Designing a minibinder against a DUF6378 domain-containing protein

The target was a DUF6378 domain-containing protein from Pseudomonadaceae.

Target sequence: MRAPDFLKAGLGHMQDRAVTYDKPQGERSMGMTVALANVLLAEKLREPLSEEDGWNFMELLKLVRSKQGEFKADNYEDRAAYAGLAGEAAFDERGPKAADQDCIFIEAAPPAGGRS

Starting binder sequence: SKEQEKKLEKLLAEFKAYAKELANSVKQDARAGKWQVSVSLDQAEVLRMIAPFLPESAKKKLLKTLNEVEEILNKLEKEAERLIAEMEQ

The predicted pose of the binder on its target:
């Protein structure tokens, strides 16, 4: 397998979950997981974990698993998917809001090719 | 504290309820002829890994819920495989 193949497979795993488990349900599952972890570890944490932290922890789990036993492509494919999910969670929490999607200061010119 | 314990029990119940909703969704997909029957809840695996670091009472509650979720998903996987086999006949 080449490097792009791992990214493509990670995207495929996310799409398959959307078909089988419904993508919003998957996101709710990480929210519930982090809420549970925050309650369970309240006296050990300096601050509550975010959903981004949850996805990053899943990525670390796959990293550790990849060094145990035989080669399994899923360990790397899942890390790619978890990185994307972490980015989505970070964007939802502290990214530019929908108003920035309409921002035109980047596009001083109007035109045909300038999307908007 | 009582407030923290009540919050934990609520969150565990919600997690189990989510697993049941997931199970129903996969069963409906199998009936509709959608053949992807791999059922995994990776988040449960992470929660199981923190269990050794918990006080015994919280650990027991967490592991009980995680085992119930695993049973729900295992039963679903077997039922879905049976339904698919019947449809292929």

All the structures and outcomes that follow were predicted by computation, and none was measured in an experiment.

1. The first design changed binder Phe53 to Pro in helix 2 and Ala58 to Val in helix 3, and computed binding went down relative to the starting sequence, our baseline. Neither sequence could be placed reliably on the target, so there were no contacts to explain the difference. Proline tends to disrupt helices and valine suits them less well than alanine, so either could have been responsible. Both were dropped.

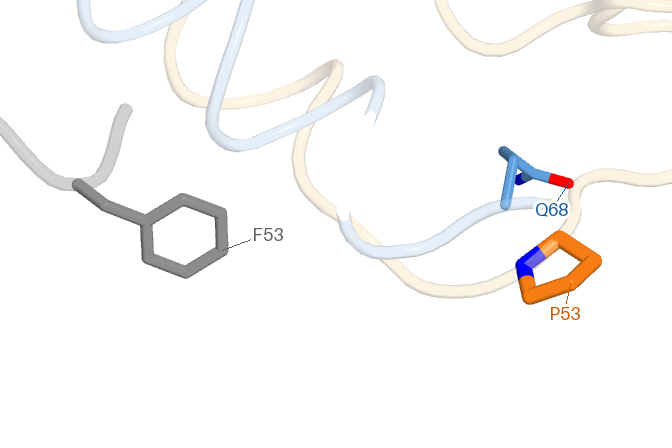
Binder Phe53 to Pro near target Gln68, with the old binder laid onto the new pose, the old side chain in gray, the new one in orange and the target residue in blue. Here and below, any dashes link polar atoms that lie close in one sampled model; the text follows the consensus of the predictions, so the two can differ.

2. Next, Ser57 to Lys in the binder's third helix was predicted to be neutral. A small polar side chain became a long, positively charged one, but the binder's position on the target was uncertain with either. The starting sequence remained the baseline.

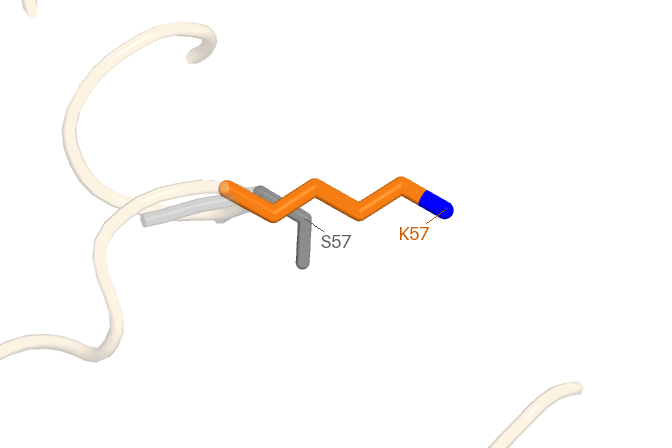
Binder Ser57 to Lys, with no target residue close enough to be drawn.

3. Binder Leu41 to Ser in helix 2, together with Leu54 to Phe in the loop after it, was disfavored by the calculation. Again there was no trustworthy arrangement of the two chains to inspect. Losing a hydrophobic side chain from the helix or adding bulk to the loop might have disturbed the binder's own packing, though that was only a guess. Neither substitution was kept.

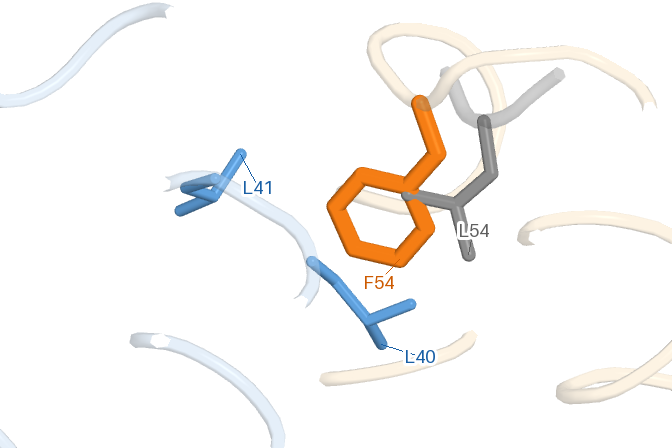
Binder Leu54 to Phe, shown with target Leu40 and Leu41.

4. With Leu22 to Val in the binder's first helix, computed binding stayed about level. The side chain became shorter while remaining hydrophobic, and the binder still had no well-defined place on the target. The baseline kept its leucine.

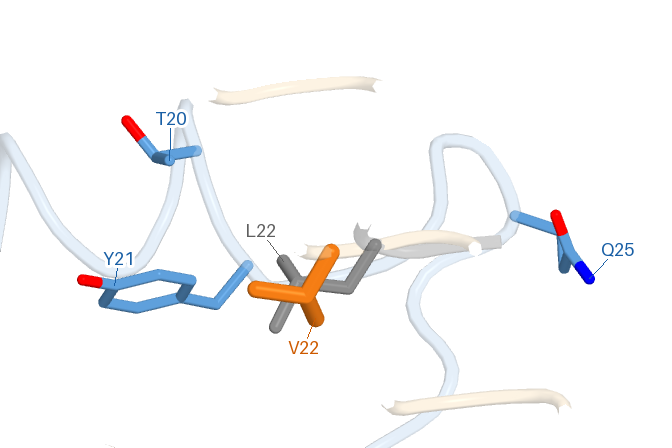
Binder Leu22 to Val beside target Thr20, Tyr21 and Gln25.

5. This design paired binder Leu12 to Ile in helix 1 with Glu45 to Pro in helix 2, and the modelled interaction got weaker. No dependable contacts were available before or after. A proline in the middle of a helix removes a backbone hydrogen bond, which made it a plausible culprit, but its effect could not be separated from that of the isoleucine. The pair was set aside.

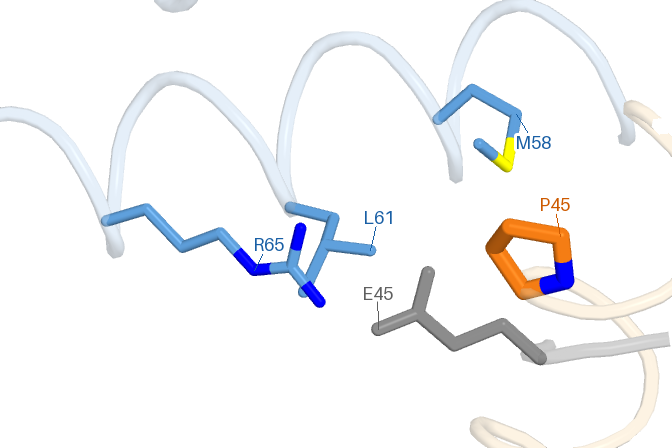
Binder Glu45 to Pro, with target Met58, Leu61 and Arg65.

6. Changing binder Leu62 to Met in helix 3 was predicted to be deleterious. Methionine is similar in size to leucine but unbranched and more flexible, so it may have packed less snugly. With the placement of both versions unresolved, contacts could not test that idea, and Leu62 stayed.

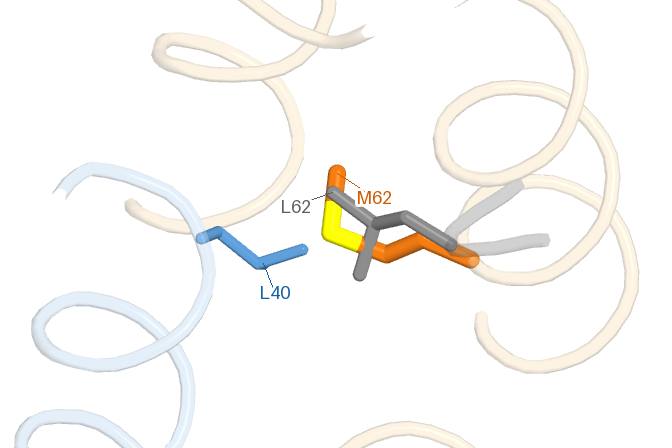
Binder Leu62 to Met next to target Leu40.

7. Two substitutions in the binder's second helix, Trp35 to Gln and Gln43 to Glu, made the modelled interaction far stronger. For the first time, the binder took up a well-defined position on the target. Its Glu43 formed a hydrogen bond with target Ser29 and lay against Ser29, Thr33 and Met58, while binder Gln35 made no consistent contact.

A carboxylate is a good acceptor for a serine hydroxyl, so Glu43 may have anchored the helix. Removing the bulky tryptophan may also have cleared an obstacle to docking, and since the two came together, neither could take the credit alone. Both were carried forward in the new baseline.

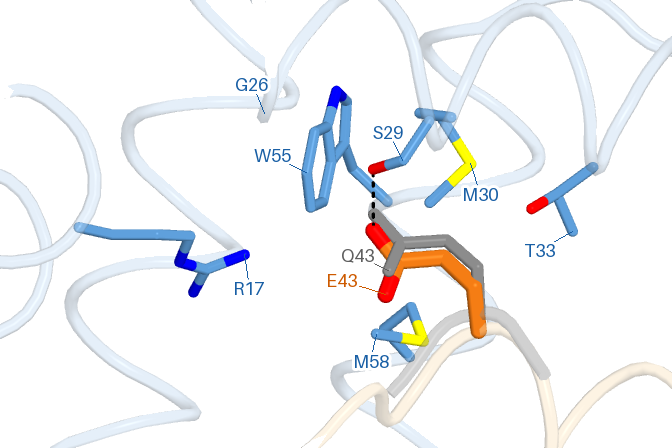
Binder Gln43 to Glu among target Arg17, Gly26, Ser29, Met30, Thr33, Trp55 and Met58.

8. When binder Ile50 was changed to Lys in helix 2, computed binding went down sharply. The isoleucine had rested on a hydrophobic patch made of target Ala37, Leu40 and Leu41, and with lysine the binder could no longer be placed with confidence. The likely reason was the cost of burying a charge among nonpolar side chains with nothing to pair with it. The baseline was unchanged.

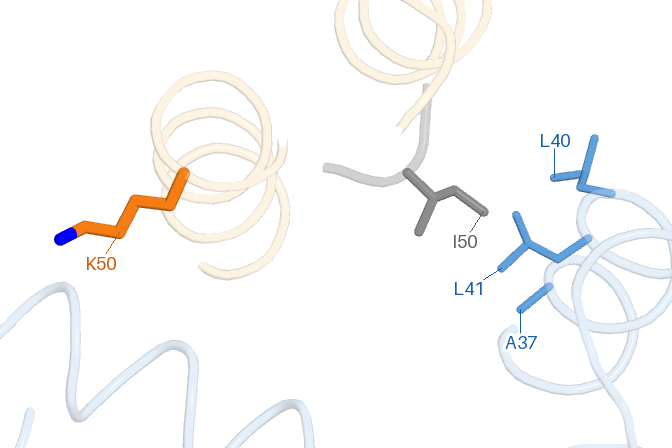
Binder Ile50 to Lys, with the variant laid onto the earlier design's pose beside target Ala37, Leu40 and Leu41.

9. Binder Ile50 to Val, combined with Leu54 to Met in the loop, was heavily disfavored by the calculation. In the baseline, Ile50 met target Ala37, Leu40 and Leu41, and binder Leu54 also leaned on Leu40. The new design had no settled docking position, even though both replacements were hydrophobic. Valine may have been too short to fill the patch, although the methionine could have contributed as well. Neither was retained.

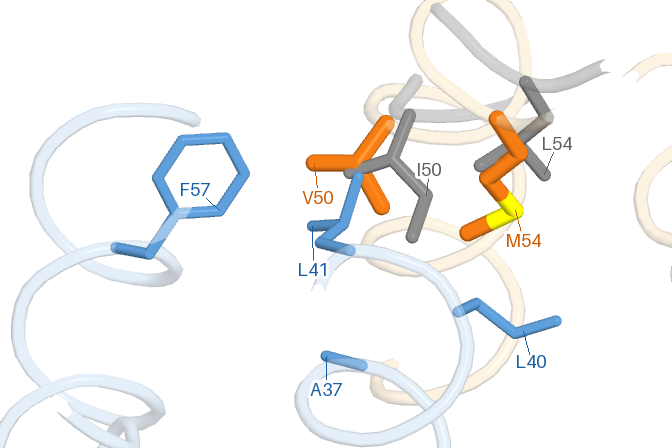
Binder Ile50 to Val and Leu54 to Met, with target Ala37, Leu40, Leu41 and Phe57.

10. In the binder's first helix, Leu22 to Ile and Ser25 to Asp together weakened the modelled interaction. Isoleucine lay against target Tyr21, as leucine had. Ser25, however, had formed a hydrogen bond to the backbone of target Thr20, and aspartate found no lasting contact in its place. Farther away, binder Glu45 lost its packing against target Leu61.

A serine hydroxyl can donate a hydrogen bond and a charged aspartate cannot, which offered one explanation, though the two substitutions were not tested apart. Both were discarded.

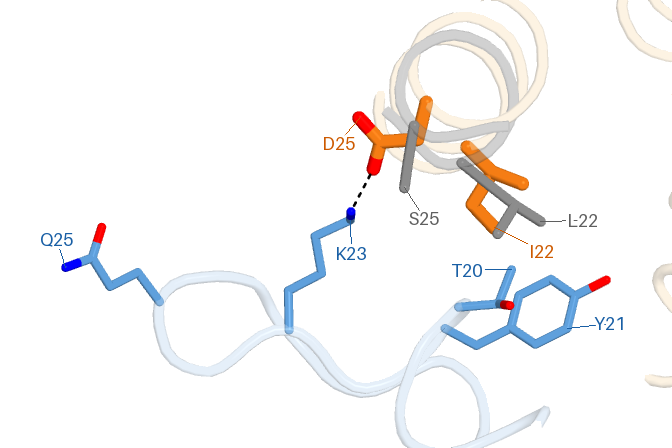
Binder Ser25 to Asp and Leu22 to Ile near target Thr20, Tyr21, Lys23 and Gln25.

11. The next design changed binder Glu45 to Asp in helix 2 and Leu62 to Ile in helix 3, and was predicted to be strongly deleterious. Glu45 had packed against target Leu61 and formed a salt bridge with Arg65, while binder Leu62 had contacted target Leu40. Afterward the complex had no reliable geometry. Both substitutions preserved chemical character, which pointed to shape as the problem, either the shorter reach of aspartate or the different branching of isoleucine. The baseline stood.

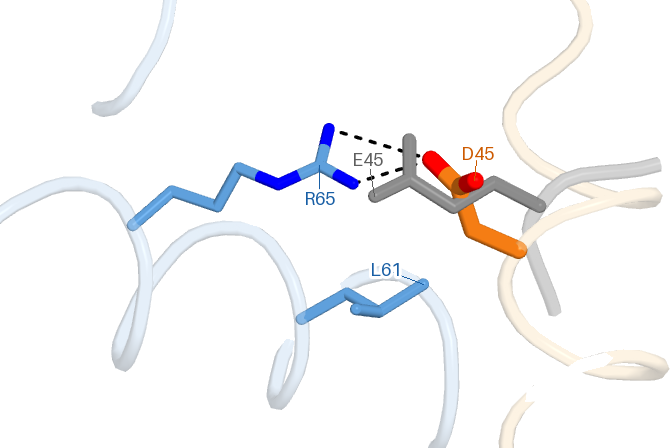
Binder Glu45 to Asp, shown with target Leu61 and Arg65.

12. Binder Glu45 to Asp was then paired with Ser57 to Lys in helix 3, and computed binding went up. Asp45 kept both the contact with target Leu61 and the salt bridge with Arg65, and binder Asp42 now reached Leu61 too. Position 57 had no regular contact with the target as either serine or lysine.

The shorter acid may have let helix 2 sit closer, although an indirect effect of the lysine could not be excluded. Because Asp45 was accommodated here, Leu62 to Ile became the likelier cause of the previous result. Asp45 and Lys57 both entered the baseline.

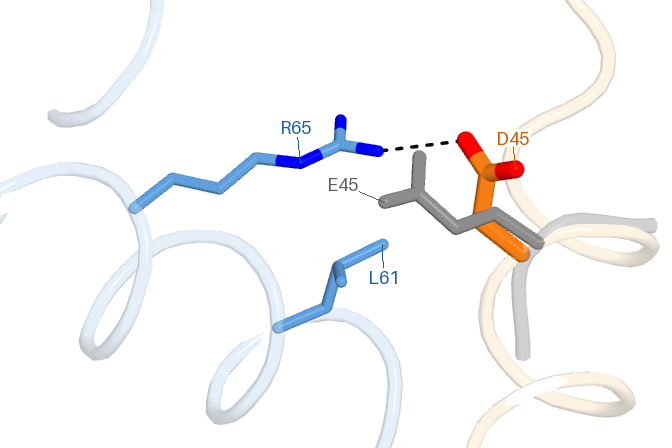
Binder Glu45 to Asp alongside target Leu61 and Arg65.

13. On its own, Ile50 to Phe in the binder's second helix was favored by the calculation. The ring kept the contacts that isoleucine had made with target Ala37 and Leu41, and exchanged the one with Leu40 for one with Phe57. A larger, aromatic side chain probably filled this hydrophobic patch more completely and gained from meeting another ring. That reading also fitted the earlier results with charged lysine and, less directly, with small valine. Phe50 was carried forward.

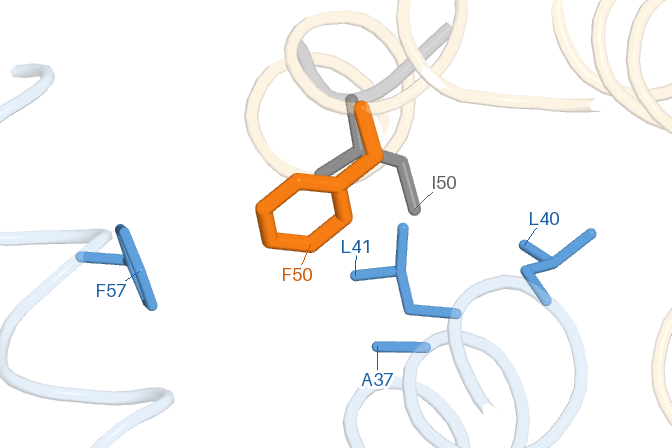
Binder Ile50 to Phe among target Ala37, Leu40, Leu41 and Phe57.

14. With binder Glu14 to Pro in helix 1 and Ala58 to Leu in helix 3, the modelled interaction got weaker. Before and after, position 14 only grazed target Met32 and position 58 only grazed target Leu40, so the local contacts explained little.

Nearer the start of helix 1, binder Leu8 lost its packing against target Val39, and binder Gln4 gained a hydrogen bond to that residue's backbone. This suggested that proline had distorted or shifted the helix, although a role for the leucine remained possible. Neither substitution was adopted.

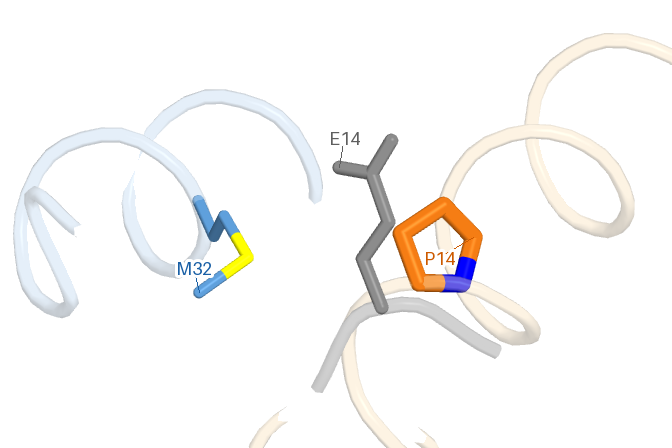
Binder Glu14 to Pro next to target Met32.

15. Ser40 to Val, in the binder's second helix, was predicted to be beneficial. Serine had made no persistent contact, and valine merely brushed target Ser29, so most of the change lay elsewhere. Binder Ser25 gained a hydrogen bond to target Tyr21, and binder Gln35 came to rest against target His13 and Arg17. In exchange, binder Tyr18 lost its packing against target Tyr21, and binder Glu43 lost a salt bridge with target Arg17.

The more hydrophobic valine seemed to act indirectly, perhaps by adjusting how the binder's helices sat against each other and the target. This design became the baseline.

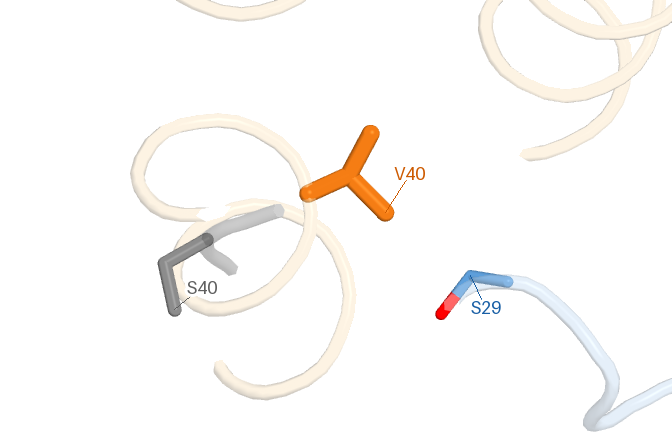
Binder Ser40 to Val near target Ser29, with the old binder laid onto the new pose.

16. Changing the binder's loop residue Leu54 to Ala left computed binding essentially where it was. Alanine still contacted target Leu40, as leucine had, and binder Phe50 picked up a contact with target Leu49. The full bulk of leucine was apparently unnecessary in this setting, or the new contact made up for its loss. The baseline retained Leu54.

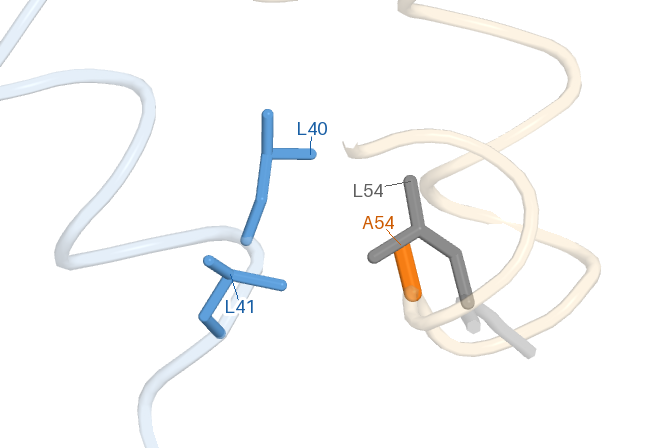
Binder Leu54 to Ala, with target Leu40 and Leu41.

17. After binder Gly33 was changed to Tyr in helix 2, the modelled interaction became much weaker. Glycine had made only glancing contact with target Tyr21. The new tyrosine lay against target Thr20, and binder Arg31 gained a contact with target Asp16, but target Tyr21 lost both its hydrogen bond from binder Ser25 and its packing with binder Gln36.

A large ring where there had been no side chain probably crowded this end of the interface, and the contacts it added did not appear to compensate for those it displaced. Gly33 was kept.

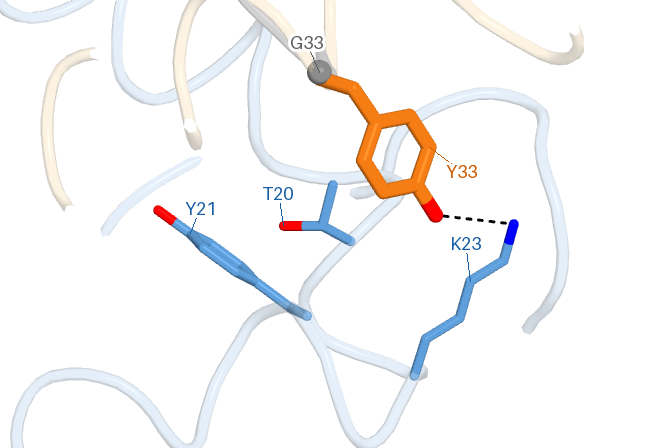
Binder Gly33 to Tyr beside target Thr20, Tyr21 and Lys23.

18. Binder Phe15 to Tyr in helix 1, together with Asp42 to Ser in helix 2, was disfavored by the calculation. Phe15 had rested on target Leu36, whereas tyrosine met target Met32 and Thr33 and formed a hydrogen bond with the latter.

Asp42 had formed salt bridges with target Lys62 and Arg65, made a hydrogen bond to Tyr82 and packed against Met58 and Leu61, despite lying near the like charge of target Asp78. Serine kept only the Met58 contact, and binder Asp45 also lost its packing against target Leu61. The loss of this charged network was the more plausible cause, though the pairing left that unproven. Neither substitution was kept.

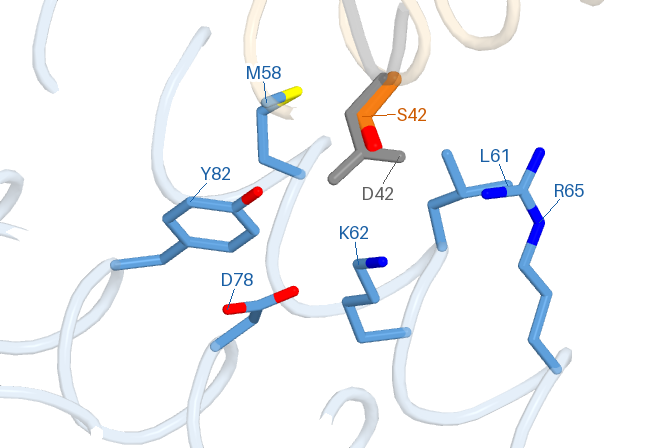
Binder Asp42 to Ser among target Met58, Leu61, Lys62, Arg65, Asp78 and Tyr82.

The best design overall was therefore design 15, which had a confidently modelled interface and far stronger computed binding than the start. It carried Trp35 to Gln, Ser40 to Val, Gln43 to Glu, Glu45 to Asp, Ile50 to Phe and Ser57 to Lys.

Final binder sequence: SKEQEKKLEKLLAEFKAYAKELANSVKQDARAGKQQVSVVLDEADVLRMFAPFLPEKAKKKLLKTLNEVEEILNKLEKEAERLIAEMEQ

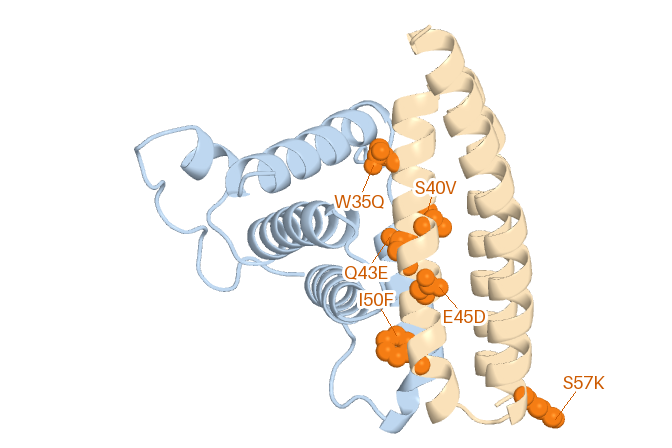
The whole final complex, with the target in pale blue, the binder in pale orange and the side chains that differ from the start as orange spheres.

So what did this target want from a binder? The predictions favored a second helix with an acidic middle followed by a hydrophobic stretch. In the best design, binder Asp42 and Asp45 both paired with target Arg65, and Asp42 also reached target Lys62 and Tyr82. Binder Glu43 formed hydrogen bonds with target Ser29, Thr33 and the backbone of Met30. Beyond these acids, binder Val46, Leu47 and Phe50 covered a nonpolar surface that included target Leu36, Ala37, Leu41 and Phe57, and phenylalanine was the most favored residue tried at position 50.

On the flank, the favored design laid binder Leu8, Leu11, Leu12, Phe15, Leu54 and Leu62 along target Leu36, Val39 and Leu40, with alanine also tolerated at position 54. At the other end, it met target His13, Arg17 and Tyr21 with the binder's uncharged polar Ser25, Gln35 and Gln36, and valine at binder position 40 appeared to help indirectly.

The calculation disfavored lysine at binder position 50, a bulky ring at 33 and methionine in place of Leu62. Less certainly, because the evidence came from paired substitutions, it also argued against putting proline in the helices, shrinking position 50, placing isoleucine at 62, making position 25 acidic and removing the acid at 42.